A binder at this site on an antibiotic biosynthesis monooxygenase from Gammaproteobacteria has to satisfy a mixed surface, where acidic, basic and greasy helix side chains lie beside a proline-bearing loop and a strand. The binder here is a nanobody, numbered sequentially along its chain rather than by an antibody scheme. All structures and binding effects below are computed predictions, not laboratory measurements.

Target: MRKRVIIKSRVKEGVLDRFLPFLEKNLPNVRGFSGCLKVAVLFDSDSRNLIFDEAWLSIKRHRNYLDSIENNGVMDELVSYLESPPKVEYYDHLEL

Starting nanobody: QVQLVETGGGLVQPGGSLKLSCAASGSVSSIIGMGWYRQAPGKQRELVATMFRRGNIISEDSVKGRFTISRDNAKNTVYLQMNSLKPEDTAVYYCNALAREYTFYGYWGQGTQVTVSS

Co-folded model of the target and the binder:
């Protein structure tokens, strides 16, 4: 069953100029990762709130991606730009 | 759950040294990074240094070359060696741990005071 993945955090003050190139470099890698269906990045400049809005074939596929970036150092760099730990939420798609 | 205990703060003259220690207990296998933040009176809490489980280190530019983070995996403990201390380093230093299980969790110690004064 397909899963919607919502990841929430807040970007540190003053780092956006470095964060955006980091995202541009890494988004093709997540979009091409096995089981990834969609990735959108939403940002509110007033609050610096950040949302990764993603769709995956399964939770396991998304966890495999998280494991991959933890092992290669991309996770370390991602969290270095954030004020708080990312909050990962999983949802089912309701057919309405 | 993760508990963090800091030790090693105190009063020191400018140019002096202190070594902070932070021991983690509880669900320590979930920790992917540990380090220190500091908060001076009237200021926001700021990162000092973090060491990730993979060994990568991130530190604030103002402390590079003066502060060194290290760890003892057998004791689940990270250390912050602070050399060439300045009055501007005066703050409460908080240990922080980033953990990953179902989602991410941040844990904080109670803090230890560092005062650099003549």
């Amino acid at each position: 069953m397909r899963k919607r993945v919502i990841i929430k955090s807040r970007v540190k003050e003053g780092v956006l100029d470095r964060f955006l190139p980091f995202l541009e470099k890494n988004l093709p890698n997540v979009r091409g990762f096995s089981g990834c269906l969609k990735v959108a990045v939403l940002f509110d400049s007033d609050s610096r709130n950040l949302i990764f809005d993603e769709a995956w074939l399964s939770i396991k596929r998304h966890r495999n991606y998280l494991d991959s970036i933890e092992n290669n150092g991309v996770m370390d760099e991602l969290v270095s730009y954030l004020e708080s730990p990312p909050k990962v939420e999983y949802y089912d798609h309701l057919e309405l | 759950q993760v508990q963090l205990v800091e030790t090693g703060g105190g009063l020191v003259q400018p140019g002096g040294s202190l070594k902070l220690s932070c021991a983690a207990s509880g669900s320590v296998s979930s920790i992917i990074g540990m380090g220190w933040y500091r908060q001076a009176p009237g200021k926001q809490r700021e990162l000092v240094a973090t060491m990730f489980r993979r060994g990568n280190i991130i530190s604030e530019d103002s402390v590079k070359g003066r502060f060194t983070i290290s760890r003892d995996n057998a004791k689940n403990t990270v250390y912050l060696q602070m050399n060439s201390l300045k009055p501007e380093d005066t703050a409460v230093y908080y240990c922080n741990a980033l953990a990953r299980e179902y989602t991410f969790y941040g844990y904080w110690g109670q803090g230890t005071q560092v005062t650099v004064s003549s």

Each trial makes one swap in the incumbent, the best design so far, and is judged against it.

## Trial 1: Arg53

Swapping arginine 53 to tryptophan in CDR2 is predicted to impair binding. The arginine forms a salt bridge with the target's helical Glu70, which a neutral indole cannot reproduce. Lost charge or added bulk may be responsible, but the variant has no reliable pose to tell us.

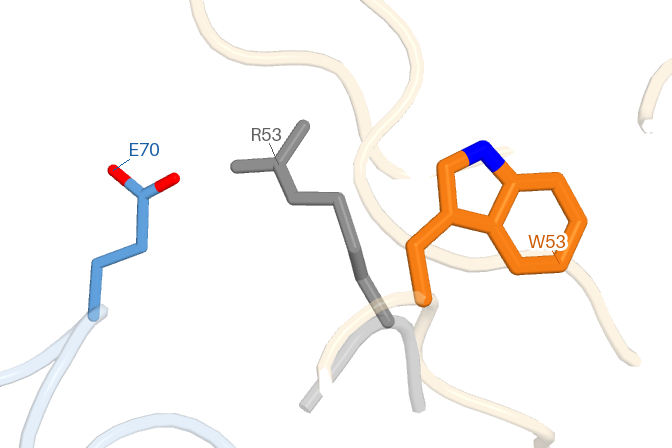
Arginine 53 to tryptophan near Glu70, with the old side chain gray, the new one orange and target residues blue. Dashes in these pictures mark polar contacts in a single prediction; only those that persist from model to model count as bonds in the text.

## Trial 2: Arg100

With arginine 100 changed to valine in CDR3, the design comes out far behind in the prediction. Arginine bridges two target carboxylates, Asp67 and Glu70. Valine has neither the reach nor the charge, which may explain why the nanobody cannot be placed with confidence.

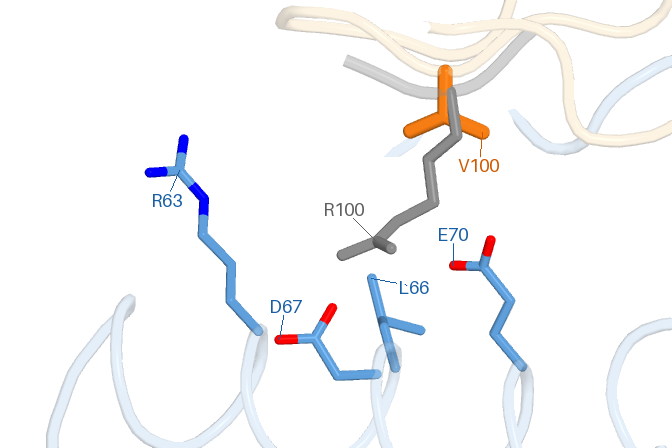
Arginine 100 to valine, overlaid on the earlier pose beside Asp67 and Glu70.

## Trial 3: Phe104

Changing phenylalanine 104 to tyrosine in CDR3 is predicted to improve binding. Tyrosine keeps the ring's packing against the target's Met75, Pro85, Pro86 and Val88, and adds packing and a hydrogen bond with Glu70. The hydroxyl seems to suit the polar rim of this greasy patch.

Nearby, the binder's Tyr102 gains a backbone hydrogen bond to the target's Arg63, and its Thr103 gains a bond to the Pro86 backbone, although its Arg100 now lies close to the like-charged Arg63. This variant becomes the incumbent.

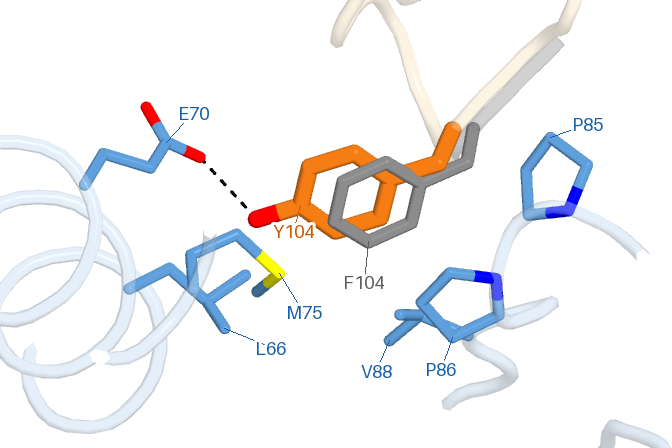
Phenylalanine 104 to tyrosine among Glu70, Met75, Pro85, Pro86 and Val88.

## Trial 4: Tyr104

Tyrosine 104 to leucine is far inferior by the score. Leucine still meets the target's Met75, Pro86 and Val88, but loses Glu70 and Pro85. The binder's Leu98 also leaves the target's Val79, and Thr103 loses its bond to Pro86. Hydrophobicity alone appears insufficient here.

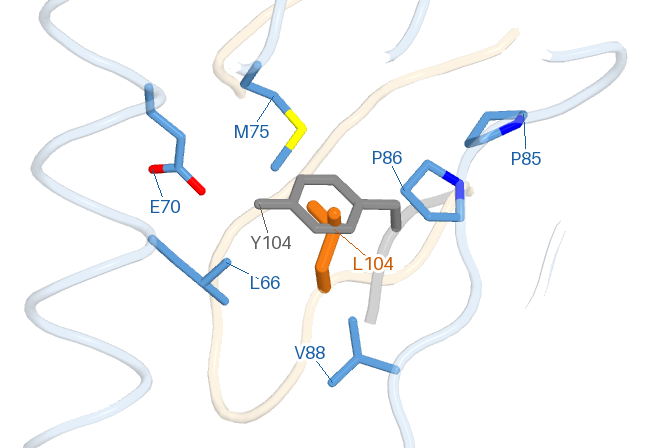
Tyrosine 104 to leucine beside Met75, Pro86 and Val88.

## Trial 5: Tyr104

The swap of tyrosine 104 to glutamate comes out behind in the prediction. Glutamate abandons the ring's partners and rests against the target's Lys87, plausibly because a carboxylate suits neither the greasy patch nor Glu70. The binder's Arg53 loses its salt bridge, while framework residues Tyr37 and Gln44 reach the target's Ser84 and Arg10, suggesting a shifted pose.

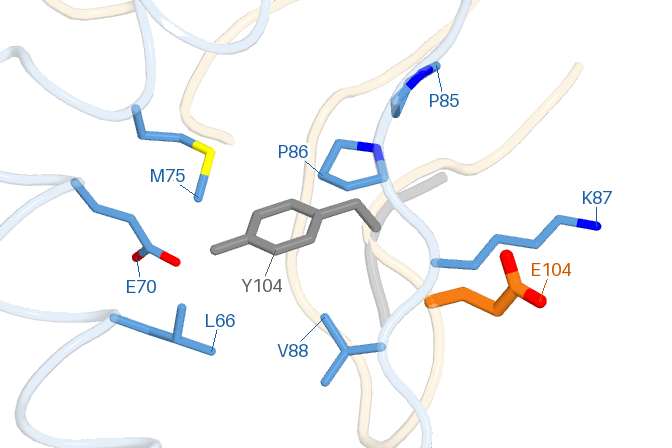
Tyrosine 104 to glutamate, with Glu70, Met75 and Lys87.

## Trial 6: Glu101

Replacing glutamate 101 with tyrosine in CDR3 is predicted to impair binding severely. The glutamate only grazes the target's Arg63, yet the variant has no dependable pose. That faint contact does not explain the loss; charge balance or loop shape may be involved.

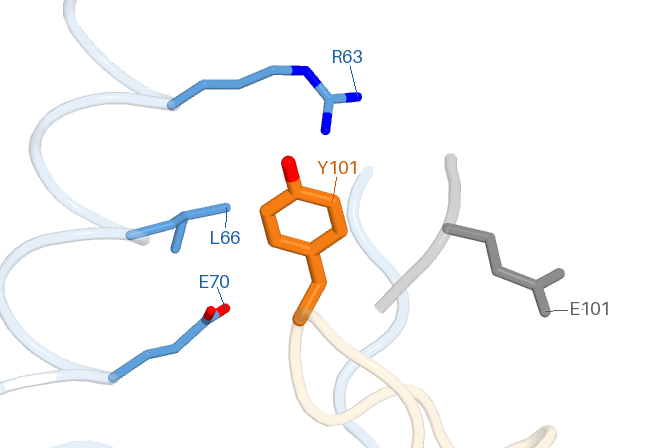
Glutamate 101 to tyrosine, overlaid on the earlier pose near Arg63.

## Trial 7: Tyr104

Tyrosine 104 to arginine leaves the design far behind in the prediction. Although opposite in charge to the target's Glu70, the arginine merely brushes Pro86, Lys87 and Val88. The binder's Arg53 and Arg100 lose contacts with Glu70, and the same framework contacts appear as with glutamate. A long, flexible cation seems a poor substitute for a flat ring.

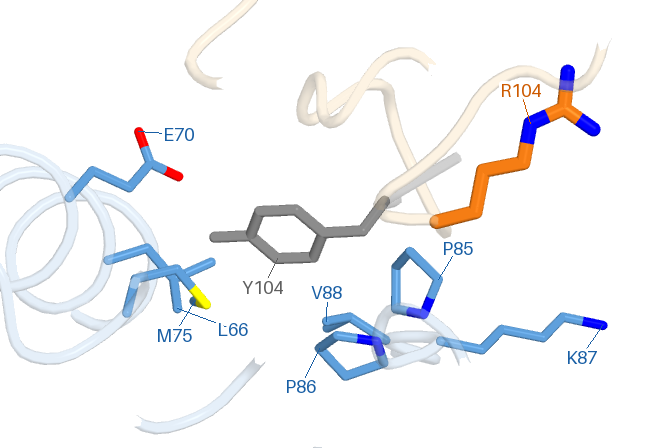
Tyrosine 104 to arginine near Pro86, Lys87 and Val88.

## Trial 8: Phe52

In CDR2, phenylalanine 52 to leucine is markedly inferior by the score. Phenylalanine lies against the target's helical Asp76 and Val79, whereas leucine reaches only Asp76. The binder's Arg54 also loses its salt bridge to Asp76 and its packing with Asn72 and Gly73. The broader ring may help seat the whole loop.

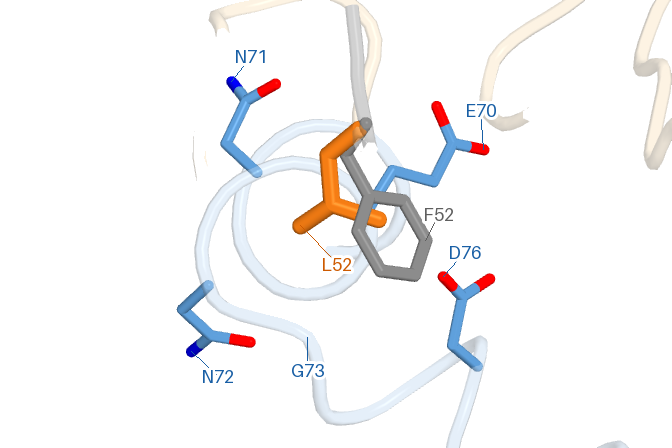
Phenylalanine 52 to leucine near Gly73 and Asp76, with the old binder overlaid on the new pose.

## Trial 9: Phe52

Swapping phenylalanine 52 to lysine is predicted to impair binding sharply. Lysine could in principle pair with the target's Asp76, but no trustworthy pose emerges. Like leucine, it lacks the aromatic face that presumably lets one residue cover both Asp76 and Val79.

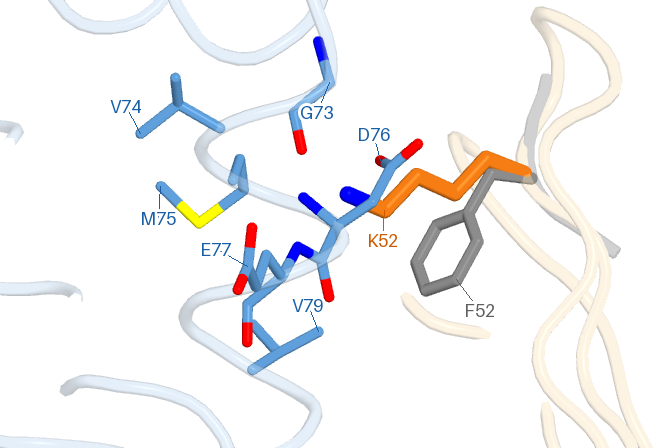
Phenylalanine 52 to lysine, overlaid on the earlier pose by Asp76 and Val79.

## Trial 10: Tyr104

Tyrosine 104 to aspartate is inferior by the score. Like glutamate, it trades the ring's contacts for the target's Lys87, and the binder's Arg53 and Arg100 lose contacts with Glu70. Both acids do less harm than leucine or arginine, an order the contacts do not explain.

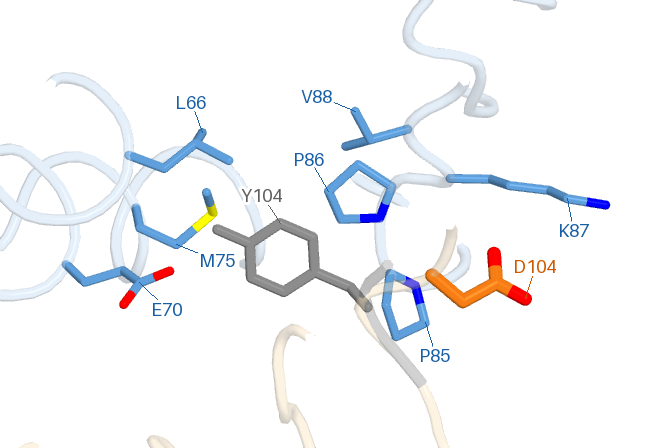
Tyrosine 104 to aspartate, with Glu70, Met75 and Lys87.

## Trial 11: Ile32

Changing isoleucine 32 to threonine in CDR1 puts the design far behind in the prediction. Isoleucine sits against the target's Glu70, and the threonine variant cannot be reliably positioned. The smaller, more polar side chain may give up useful packing or unsettle the loop.

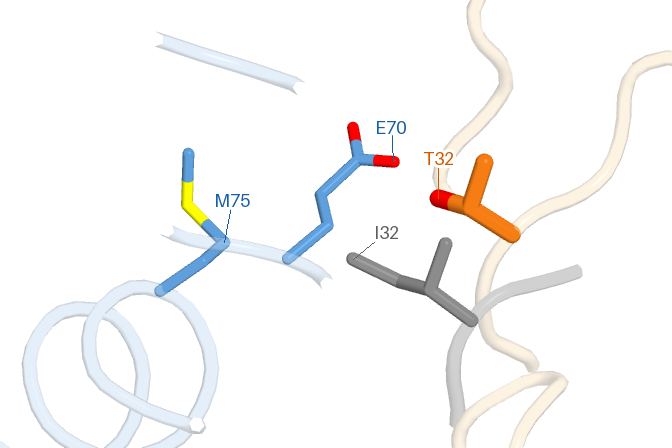
Isoleucine 32 to threonine near Glu70 and Met75.

## Trial 12: Asn56

Asparagine 56 to arginine in CDR2 comes out about level in the prediction. Asparagine scarcely meets the target's Asp76, while arginine packs against Glu77 and forms a salt bridge with it. Exposure to water may leave such a pair with little net value. The incumbent keeps asparagine.

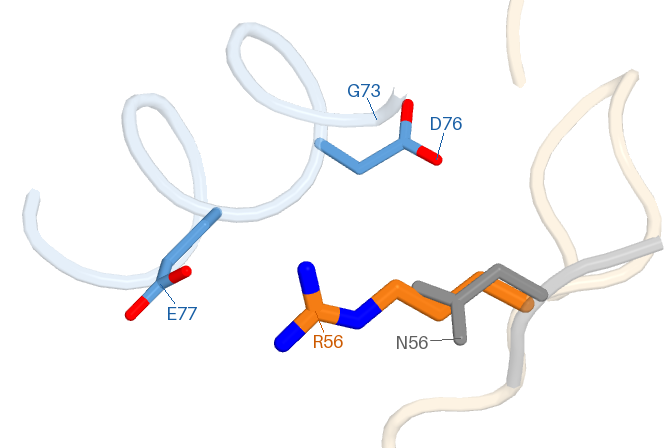
Asparagine 56 to arginine beside Asp76 and Glu77.

## Trial 13: Arg100

The swap of arginine 100 to asparagine is predicted to impair binding greatly. In the incumbent, arginine packs against the target's Leu66 and Glu70 and pairs with Asp67 and Glu70. Asparagine, like valine, yields no credible pose, suggesting that polarity cannot replace length and positive charge.

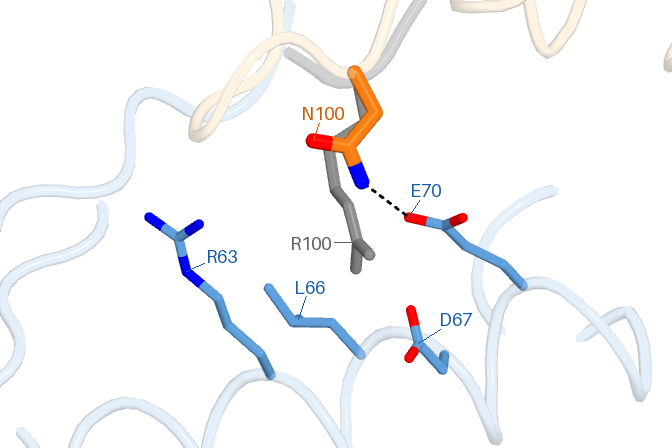
Arginine 100 to asparagine, with Leu66, Asp67 and Glu70.

## Trial 14: Arg54

With arginine 54 changed to serine in CDR2, the design comes out ahead in the prediction. Arginine lies along the target's Asn71, Asn72 and Gly73 and forms a salt bridge with Asp76; serine simply hydrogen-bonds to Asp76. The binder's Arg53 also loses its salt bridge with Glu70, so that pair appears dispensable. The lost contacts do not explain the gain, though a compact donor may fit more easily. This variant is the new incumbent.

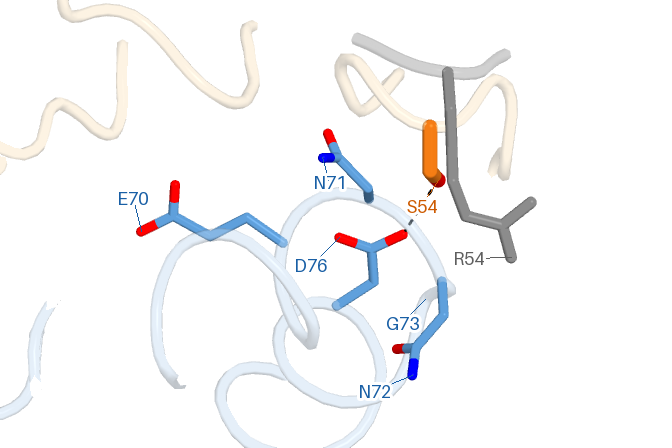
Arginine 54 to serine near Asn71, Asn72, Gly73 and Asp76.

## Trial 15: Thr103

Threonine 103 to lysine in CDR3 is far inferior by the score. Threonine hydrogen-bonds to the target's backbone at Pro86 and Val88 and packs against Val88. The variant's placement is uncertain, but lysine probably cannot match that close fit and may be repelled by the target's Lys87.

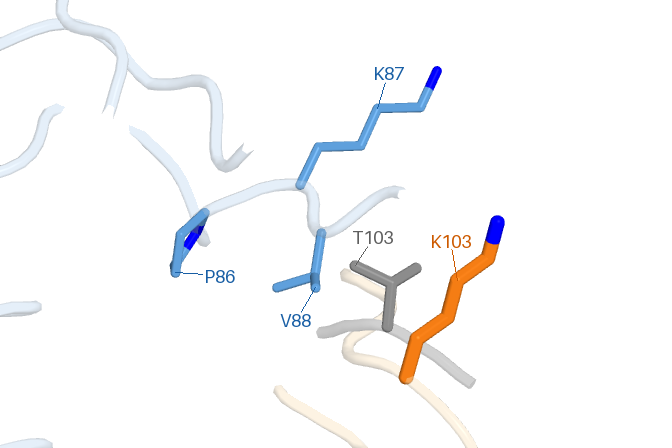
Threonine 103 to lysine beside Pro86, Lys87 and Val88.

## Trial 16: Phe52

Changing phenylalanine 52 to tyrosine is predicted to improve binding. Tyrosine preserves the packing against the target's Asp76 and Val79 and finds no new partner, so the contacts leave the gain unexplained. Its hydroxyl may suit the partly polar surroundings. The swap is carried forward.

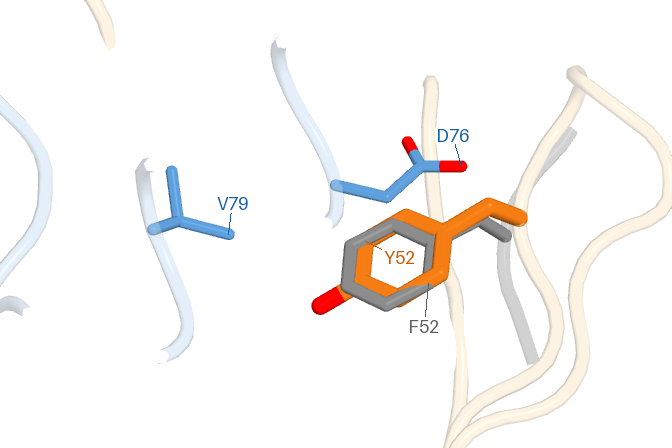
Phenylalanine 52 to tyrosine against Asp76 and Val79.

## What the target wants

The best design combines Tyr52, Ser54 and Tyr104. It comes out far ahead of the start in the prediction, with a confidently modelled interface.

Final nanobody: QVQLVETGGGLVQPGGSLKLSCAASGSVSSIIGMGWYRQAPGKQRELVATMYRSGNIISEDSVKGRFTISRDNAKNTVYLQMNSLKPEDTAVYYCNALAREYTYYGYWGQGTQVTVSS

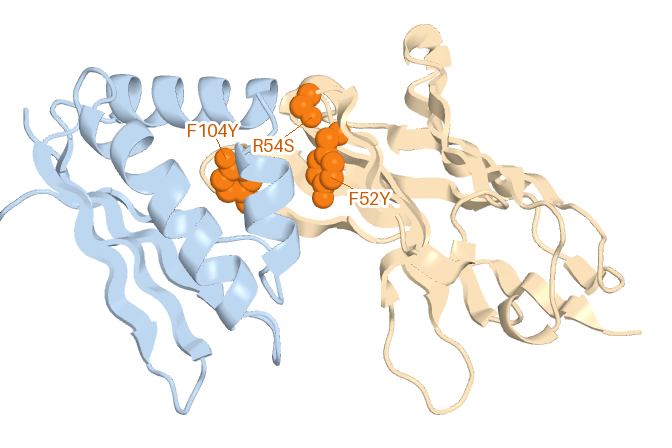
The final complex, with the target pale blue, the binder pale orange and the changed side chains as orange spheres.

The predictions favor aromatic rings at binder positions 104 and 52, with tyrosine the best tried at both. Tyr104 covers the target's Leu66, Met75, Pro86 and Val88 while hydrogen-bonding to Glu70, and Tyr52 spans Asp76 and Val79. They also favor a long cation at 100 for Asp67 and Glu70, threonine at 103 against the target's backbone, and a small hydrogen-bond donor at 54 for Asp76. Ile32 and Glu101 are best kept, though each faced only one alternative.

The swaps to avoid, by these predictions, are leucine or charged residues in place of either ring, short neutral residues at 100, lysine at 103 and tryptophan at 53. An extra salt bridge is no guarantee of better predicted binding: adding one at 56 makes little difference, and giving one up at 54 accompanies a gain.